The binder, a nanobody, covers an exposed β-strand and the helices flanking it on a dinitrogenase iron-molybdenum cofactor biosynthesis protein from Methanobacterium. No affinity measurements lie behind this account; structures and outcomes alike are predictions.

Target sequence: MTLRVAVASSDGKFVNQHFGKATKFLIFDIEAEGKFEFVEVRNTAPSCVSYQQHDEEELIDTVDLLKDSRVVVVSQIGPGASQRVIDANMIPLMYPGFIEEALNEISLNLDKFE

Starting binder: QVQLQESGGGLVQAGGSLRLSCAASGRTISTYSMGWFRQAPGKEREFVAAVSWNGRTTYYADSVKGRFTISRDNAKNTVFLQMNSLKPEDTAVYYCAGANEKLLTVLAELYDYWGKGTQVTVSS

The two are predicted to dock like this:
Amino acid sequence: MTLRVAVASSDGKFVNQHFGKATKFLIFDIEAEGKFEFVEVRNTAPSCVSYQQHDEEELIDTVDLLKDSRVVVVSQIGPGASQRVIDANMIPLMYPGFIEEALNEISLNLDKFE
Amino acid sequence: QVQLQESGGGLVQAGGSLRLSCAASGRTISTYSMGWFRQAPGKEREFVAAVSWNGRTTYYADSVKGRFTISRDNAKNTVFLQMNSLKPEDTAVYYCAGANEKLLTVLAELYDYWGKGTQVTVSS
């Protein structure tokens, strides 16, 4: 059983980006008991619209970018963005810590995310 | 097996405050993410607040942000919900919940352990 997980990170080591401000998402495929494999980096593109419209457009673009993932791990996510992610059949999780720790926690509880 | 027991509910006038406690027994909750949910009559259970295993990360529903504070005391194996500026729409049964993993979630189905609930009634 393989679970696809997107992780908001600018440095490849730490879950250090807020969902709405993330510039990079690292994609992993996770199997049980701490087995995971890096797949690719996905970059978010900035919206060309202004303040409030920019935030809405960026959220839609980011969700579409990640919709093949079941789980999205970020350092923080607002309630509106959480609902957008949930509506797209993804699970938003918050873990401002090391990526390997987050992936390991998911792998040890894999059945909960399927 | 973790058993969760809420306390501190009751009747309070609008604008008042209550402090809910959730005592855990059976196992320590020091590695669990903990949360509070609530359910008003005829409504689905909704997320209120969550706190990470080490207490450093908190997350709140928009409807309670700025008024409620979640905290934990791992030495006492207890989670708290300080509720200030209470409104009649806060009237509900409040449930404490715990999740095996350390990651924070707003999704009730990802919580493994649940208390029996405590009633909070806010009168106008």

Numbering runs sequentially along each chain rather than following an antibody scheme. The binder's CDR3 makes most of the initial contacts: L104 pairs its backbone with the target strand at M94, L103 and L107 meet hydrophobic patches to either side, and E101 and D112 form salt bridges with target K112. In CDR2, Y59 reaches the target loop around I77. Each step modifies the current lead, at first this starting binder.

## Step 1: T105L/D112V

Under T105L/D112V, predicted binding is far worse, and the complex cannot be modelled reliably. In the lead, T105 grazes target P92 and L93, while D112 pairs with target K112. Valine cannot make that salt bridge and leucine adds bulk, so either could be responsible.

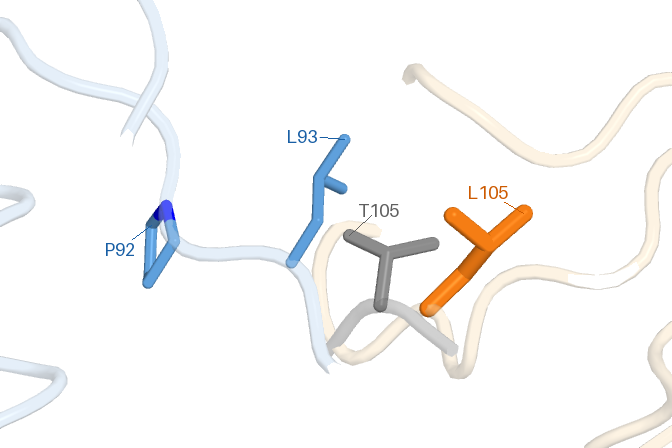
T105L laid onto the earlier pose near target P92 and L93, with the old side chain gray, the new one orange and target residues blue. Dashes in these pictures mark polar contacts in a single prediction; a bond that most other predictions lack is treated as absent in the text.

## Step 2: T57F/L107K

The computed verdict on T57F/L107K is a severely impaired binder, with no dependable pose. CDR2 residue T57 lies near target Q76 and P96, and L107 rests on target I86 and I91. A charge probably suits those isoleucines poorly, although the new phenylalanine may also contribute.

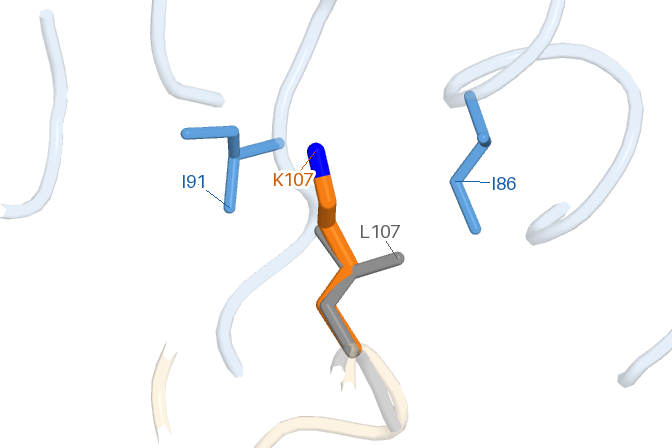
L107K beside target I86 and I91.

## Step 3: L103I

After L103I, predicted binding is far below the current lead's, and the binder's placement is uncertain. L103 nestles among target L93, Y95, E105 and I106. Isoleucine is the same size but branches at the β-carbon, next to the backbone, suggesting that this pocket selects for shape.

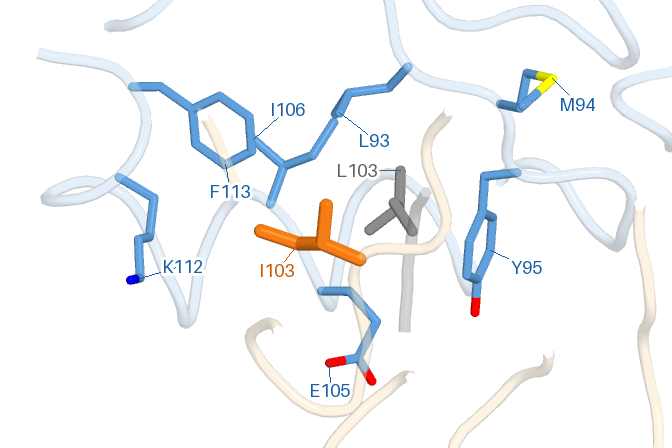
L103I among target L93, Y95, E105 and I106.

## Step 4: L107W

Carrying L107W, the binder is expected to interact much more weakly and finds no convincing pose. Tryptophan is hydrophobic, but its rigid double ring may not fit where leucine meets target I86 and I91.

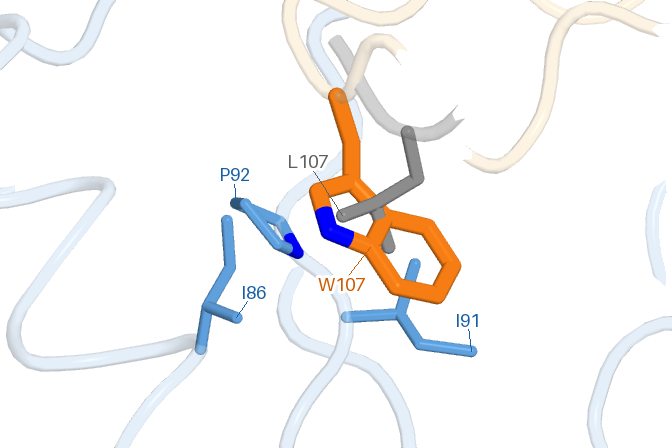
L107W beside target I86, I91 and P92.

## Step 5: L103V

Under L103V, computed binding is far worse, again without a trustworthy complex. Valine is β-branched and shorter than leucine, so it probably cannot fill the space between target L93, Y95 and I106.

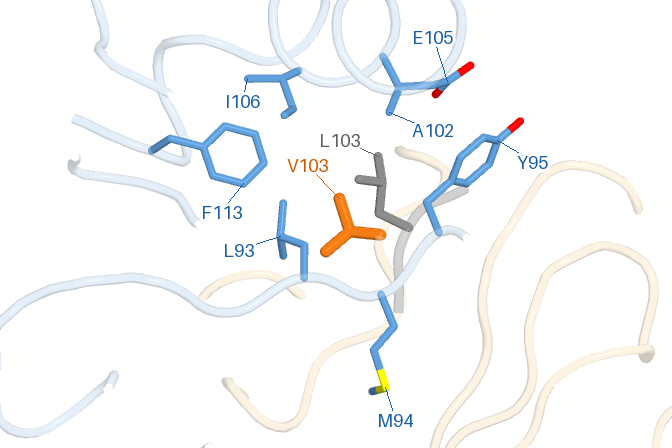
L103V laid onto the earlier pose among target L93, Y95 and I106.

## Step 6: N100E/E101G

The predicted verdict on N100E/E101G is an improved binder, which becomes the current lead. Glycine gives up the salt bridge to target K112, and residue 100 still only skims the target. However, binder K102 now meets target Y95, and L103 reaches target A102. Glycine's flexibility may let CDR3 settle, but the two substitutions cannot be separated.

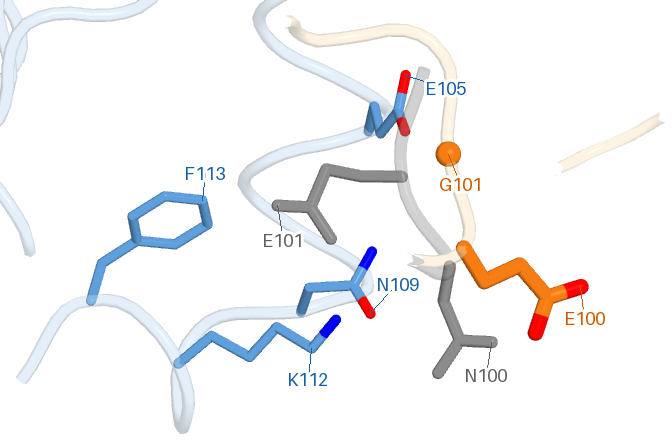
N100E/E101G near target E105, N109 and K112.

## Step 7: G101A/L107K

After G101A/L107K, predicted binding falls below the current lead's. Alanine only brushes target E105 and N109, while lysine loses target I86 and scarcely reaches I91. Binder L110 gains target F113, but the contacts added in step 6 disappear. Lost hydrophobic contact at 107 is a plausible cause, though not an isolated one.

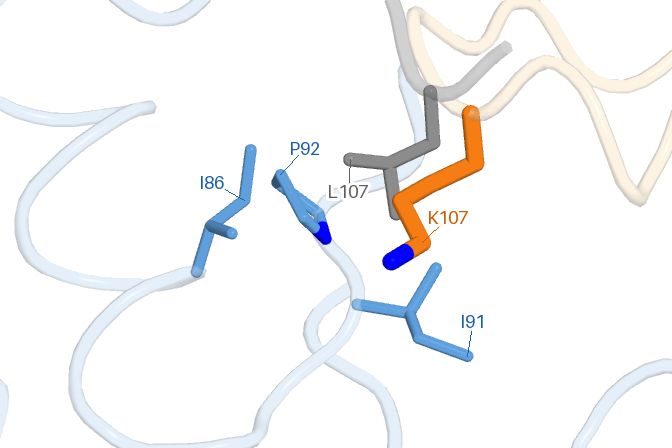
L107K near target I86, I91 and P92.

## Step 8: L103M/L107D

Carrying L103M/L107D, the binder forms a weaker modelled interaction. Methionine keeps target L93, Y95 and E105 but loses A102 and I106. Aspartate, short and charged, leaves target I86 and only grazes I91. Both hydrophobic patches thus appear less well covered.

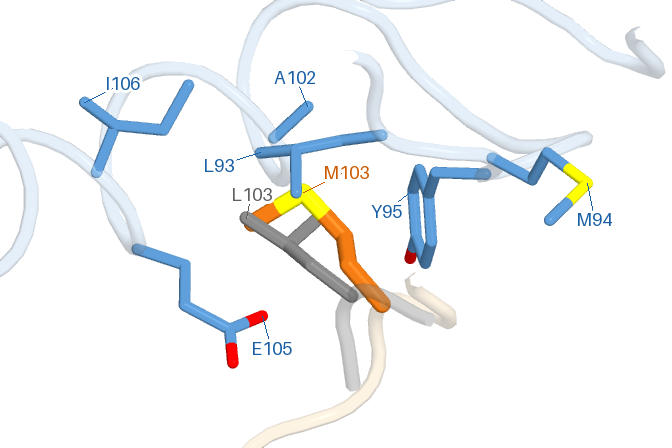
L103M among target L93, Y95, A102, E105 and I106.

## Step 9: L107P

Under L107P, predicted binding is worse. Proline retains target I86 but loses I91, and binder K102 leaves target Y95. Binder V106 gains a contact with target I86, and E100 and T105 form new hydrogen bonds, yet these apparently fail to compensate for leucine's reach.

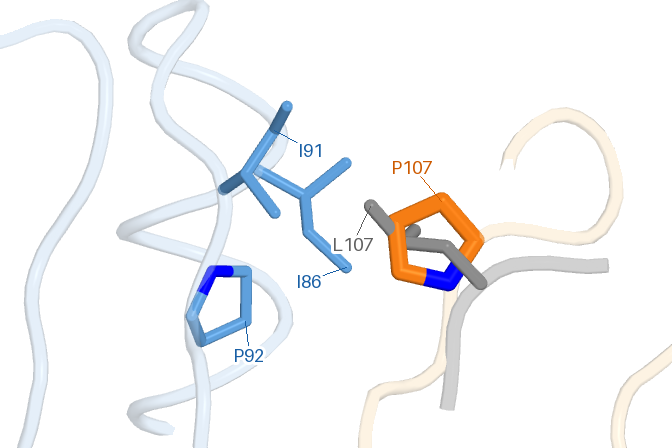
L107P beside target I86, I91 and P92.

## Step 10: G101H

The computed verdict on G101H is an improved binder, and it becomes the current lead. Where glycine hardly met the target, histidine lies against target F113, which binder L103 now also reaches. Covering this aromatic side chain seems to outweigh losing the Y59 hydrogen bond to target S82 and the K102 contact with target Y95.

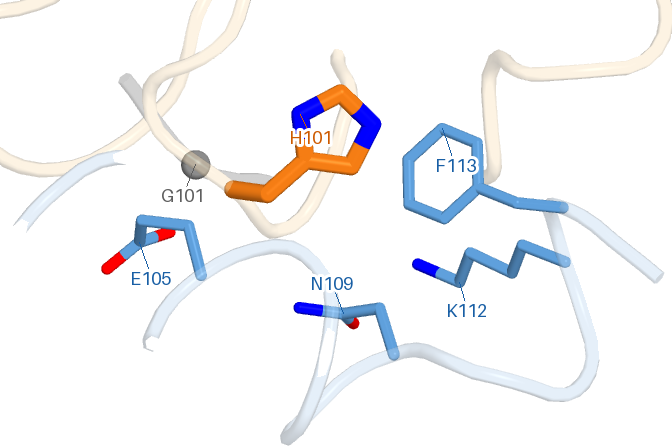
G101H near target E105, N109, K112 and F113.

## Step 11: Y59F/L104F

After Y59F/L104F, predicted binding is far poorer than the current lead's. F59 still contacts target I77 and M94 but, lacking a hydroxyl, cannot hydrogen-bond to the I77 backbone. F104 preserves the pairing with target M94. So modest a change in contacts does not explain the size of the drop.

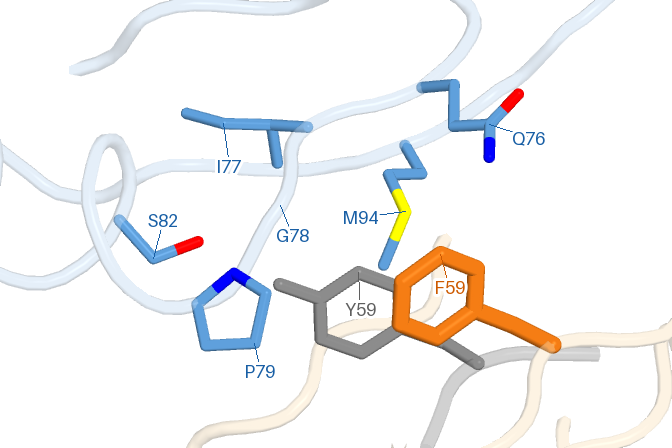
Y59F beside target I77, G78 and M94.

## Step 12: V106W

Carrying V106W, the binder is predicted to interact more weakly. Valine only skims target S82 and I86, whereas tryptophan spreads over I77, S82, P92 and M94. The broader contact does not account for the result; the large ring may bring crowding or strain.

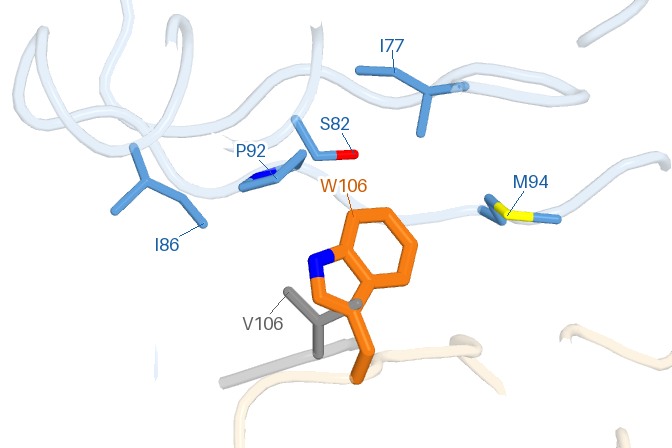
V106W among target I77, S82, I86, P92 and M94.

## Step 13: H101V/L103I

Under H101V/L103I, computed binding is far worse, although Y59 gains a hydrogen bond to the backbone of target G78. Valine trades target F113 for N109 and K112, and isoleucine loses target A102, I106 and F113. Given step 3, L103I could be enough to explain the decline.

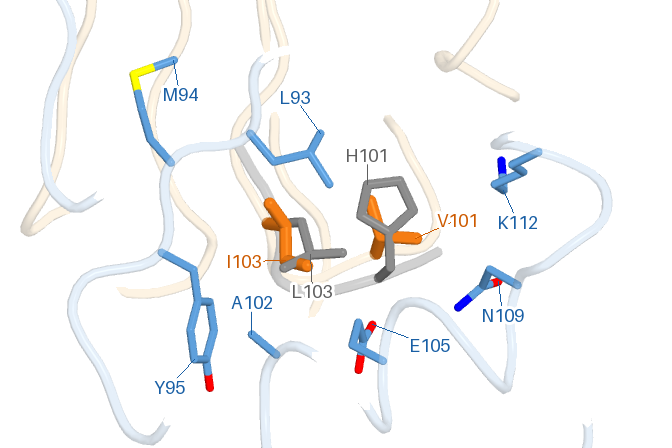
H101V/L103I near target L93, Y95, E105, N109 and K112.

## Step 14: H101K

The predicted verdict on H101K is a greatly impaired binder whose position cannot be resolved. Lysine removes the ring that meets target F113 and brings a positive charge near target K112, which may repel it.

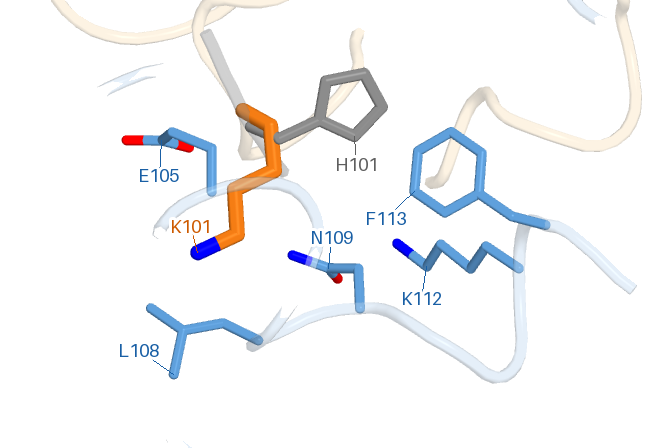
H101K near target E105, K112 and F113.

## Step 15: L103V/L110I

After L103V/L110I, predicted binding is far below the current lead's. Valine keeps only target L93 and Y95, losing the pocket's helical wall, consistent with step 5. I110 exchanges target K112 for I91 while retaining F113, and binder T57 loses target P96.

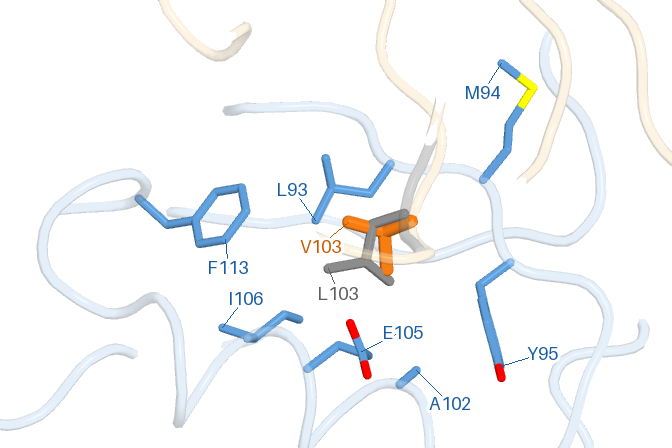
L103V among target L93, Y95, A102, E105, I106 and F113.

## Step 16: Y59Q/T105M

Carrying Y59Q/T105M, the binder roughly matches the current lead in predicted binding, and the lead stays. Glutamine preserves the hydrogen bond to target I77 and the contact with M94, but no longer rests against I77. Methionine reaches target L93 and F113 more fully than threonine. A loss and a gain may cancel.

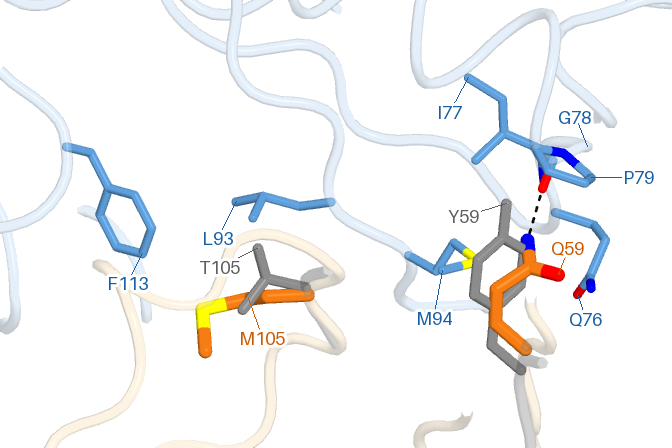
Y59Q/T105M near target I77, L93, M94 and F113.

## Step 17: H101F/L104M

Under H101F/L104M, computed binding is essentially unaffected, and neither substitution is kept. Phenylalanine holds target F113 and adds N109 and K112, while binder L103 shifts from target F113 to V73. Methionine maintains the pairing with target M94, as a backbone interaction permits.

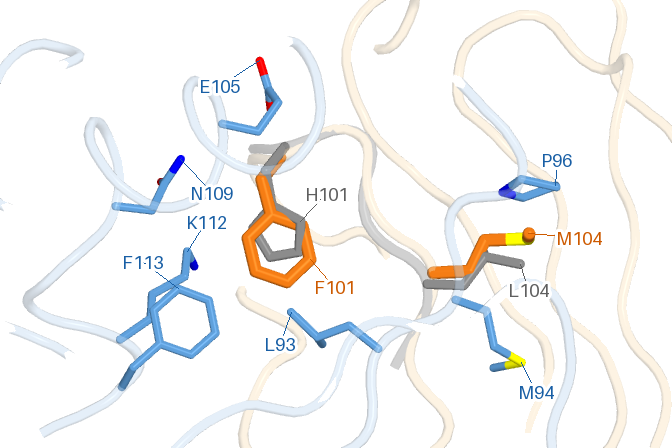
H101F/L104M near target M94, N109, K112 and F113.

## Step 18: E100A/H101F

The predicted verdict on E100A/H101F is an equivalent binder, so the lead is unchanged. Alanine, like glutamate, only brushes target N109 and K112. Phenylalanine again covers target F113 as binder L103 withdraws from it, suggesting that either ring can serve at 101.

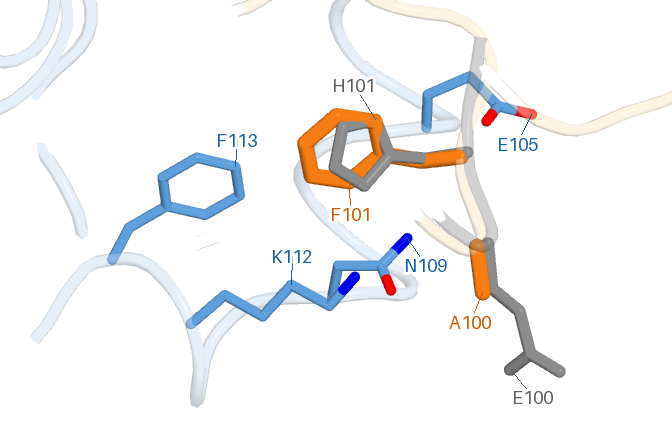
E100A/H101F near target N109, K112 and F113.

## Step 19: L104T/T105A

After L104T/T105A, predicted binding surpasses the current lead's, and both substitutions are kept. Threonine preserves the pairing with target M94, and alanine lightly touches the strand. Binder E100 now forms a salt bridge with target K112, and H101 gains target E105. The Y59 hydrogen bond to target I77 is lost, as are the contacts of D62 with target P79 and L103 with target A102. The smaller side chains may together let CDR3 reseat.

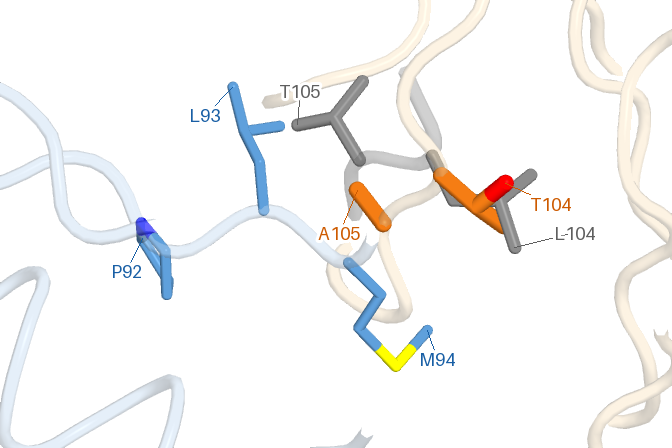
L104T/T105A beside target P92, L93 and M94.

## What the target wants

The best design carries N100E/E101H/L104T/T105A. It is predicted to bind far better than the starting binder, and its interface is modelled with confidence.

Final binder: QVQLQESGGGLVQAGGSLRLSCAASGRTISTYSMGWFRQAPGKEREFVAAVSWNGRTTYYADSVKGRFTISRDNAKNTVFLQMNSLKPEDTAVYYCAGAEHKLTAVLAELYDYWGKGTQVTVSS

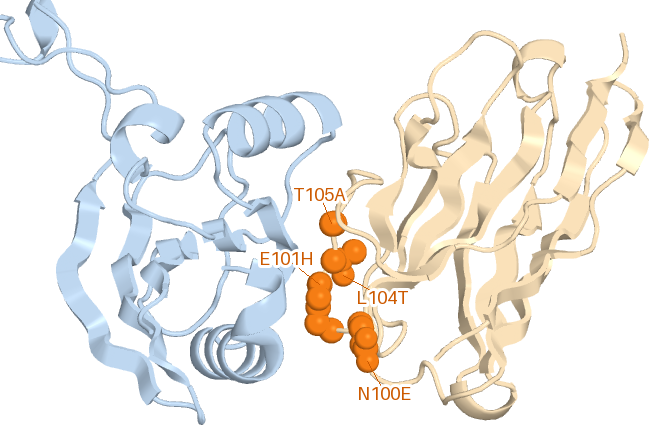
The final complex, with the target pale blue, the binder pale orange and side chains that differ from the start as orange spheres.

The predictions favor a CDR3 that pairs its backbone with target M94 and places a leucine on each side of the strand. L103 fills the pocket of target V73, L93, Y95, E105 and I106, while L107, helped by L110, covers the patch around target I86. Position 101 does best with a ring, histidine or phenylalanine, against target F113. Acidic residues at 100 and 112 complement target K112, and the compact threonine and alanine pair suits 104 and 105. In CDR2, tyrosine at 59 supports the contact with target M94, although its hydrogen bond appears dispensable.

The predictions disfavor β-branched residues at 103, lysine at 101, tryptophan at 106 or 107, and proline at 107. Charge at 107 also looks unfavorable, though it appears only alongside other substitutions. On this surface, a side chain's fit seems to matter more than how much of the target it touches.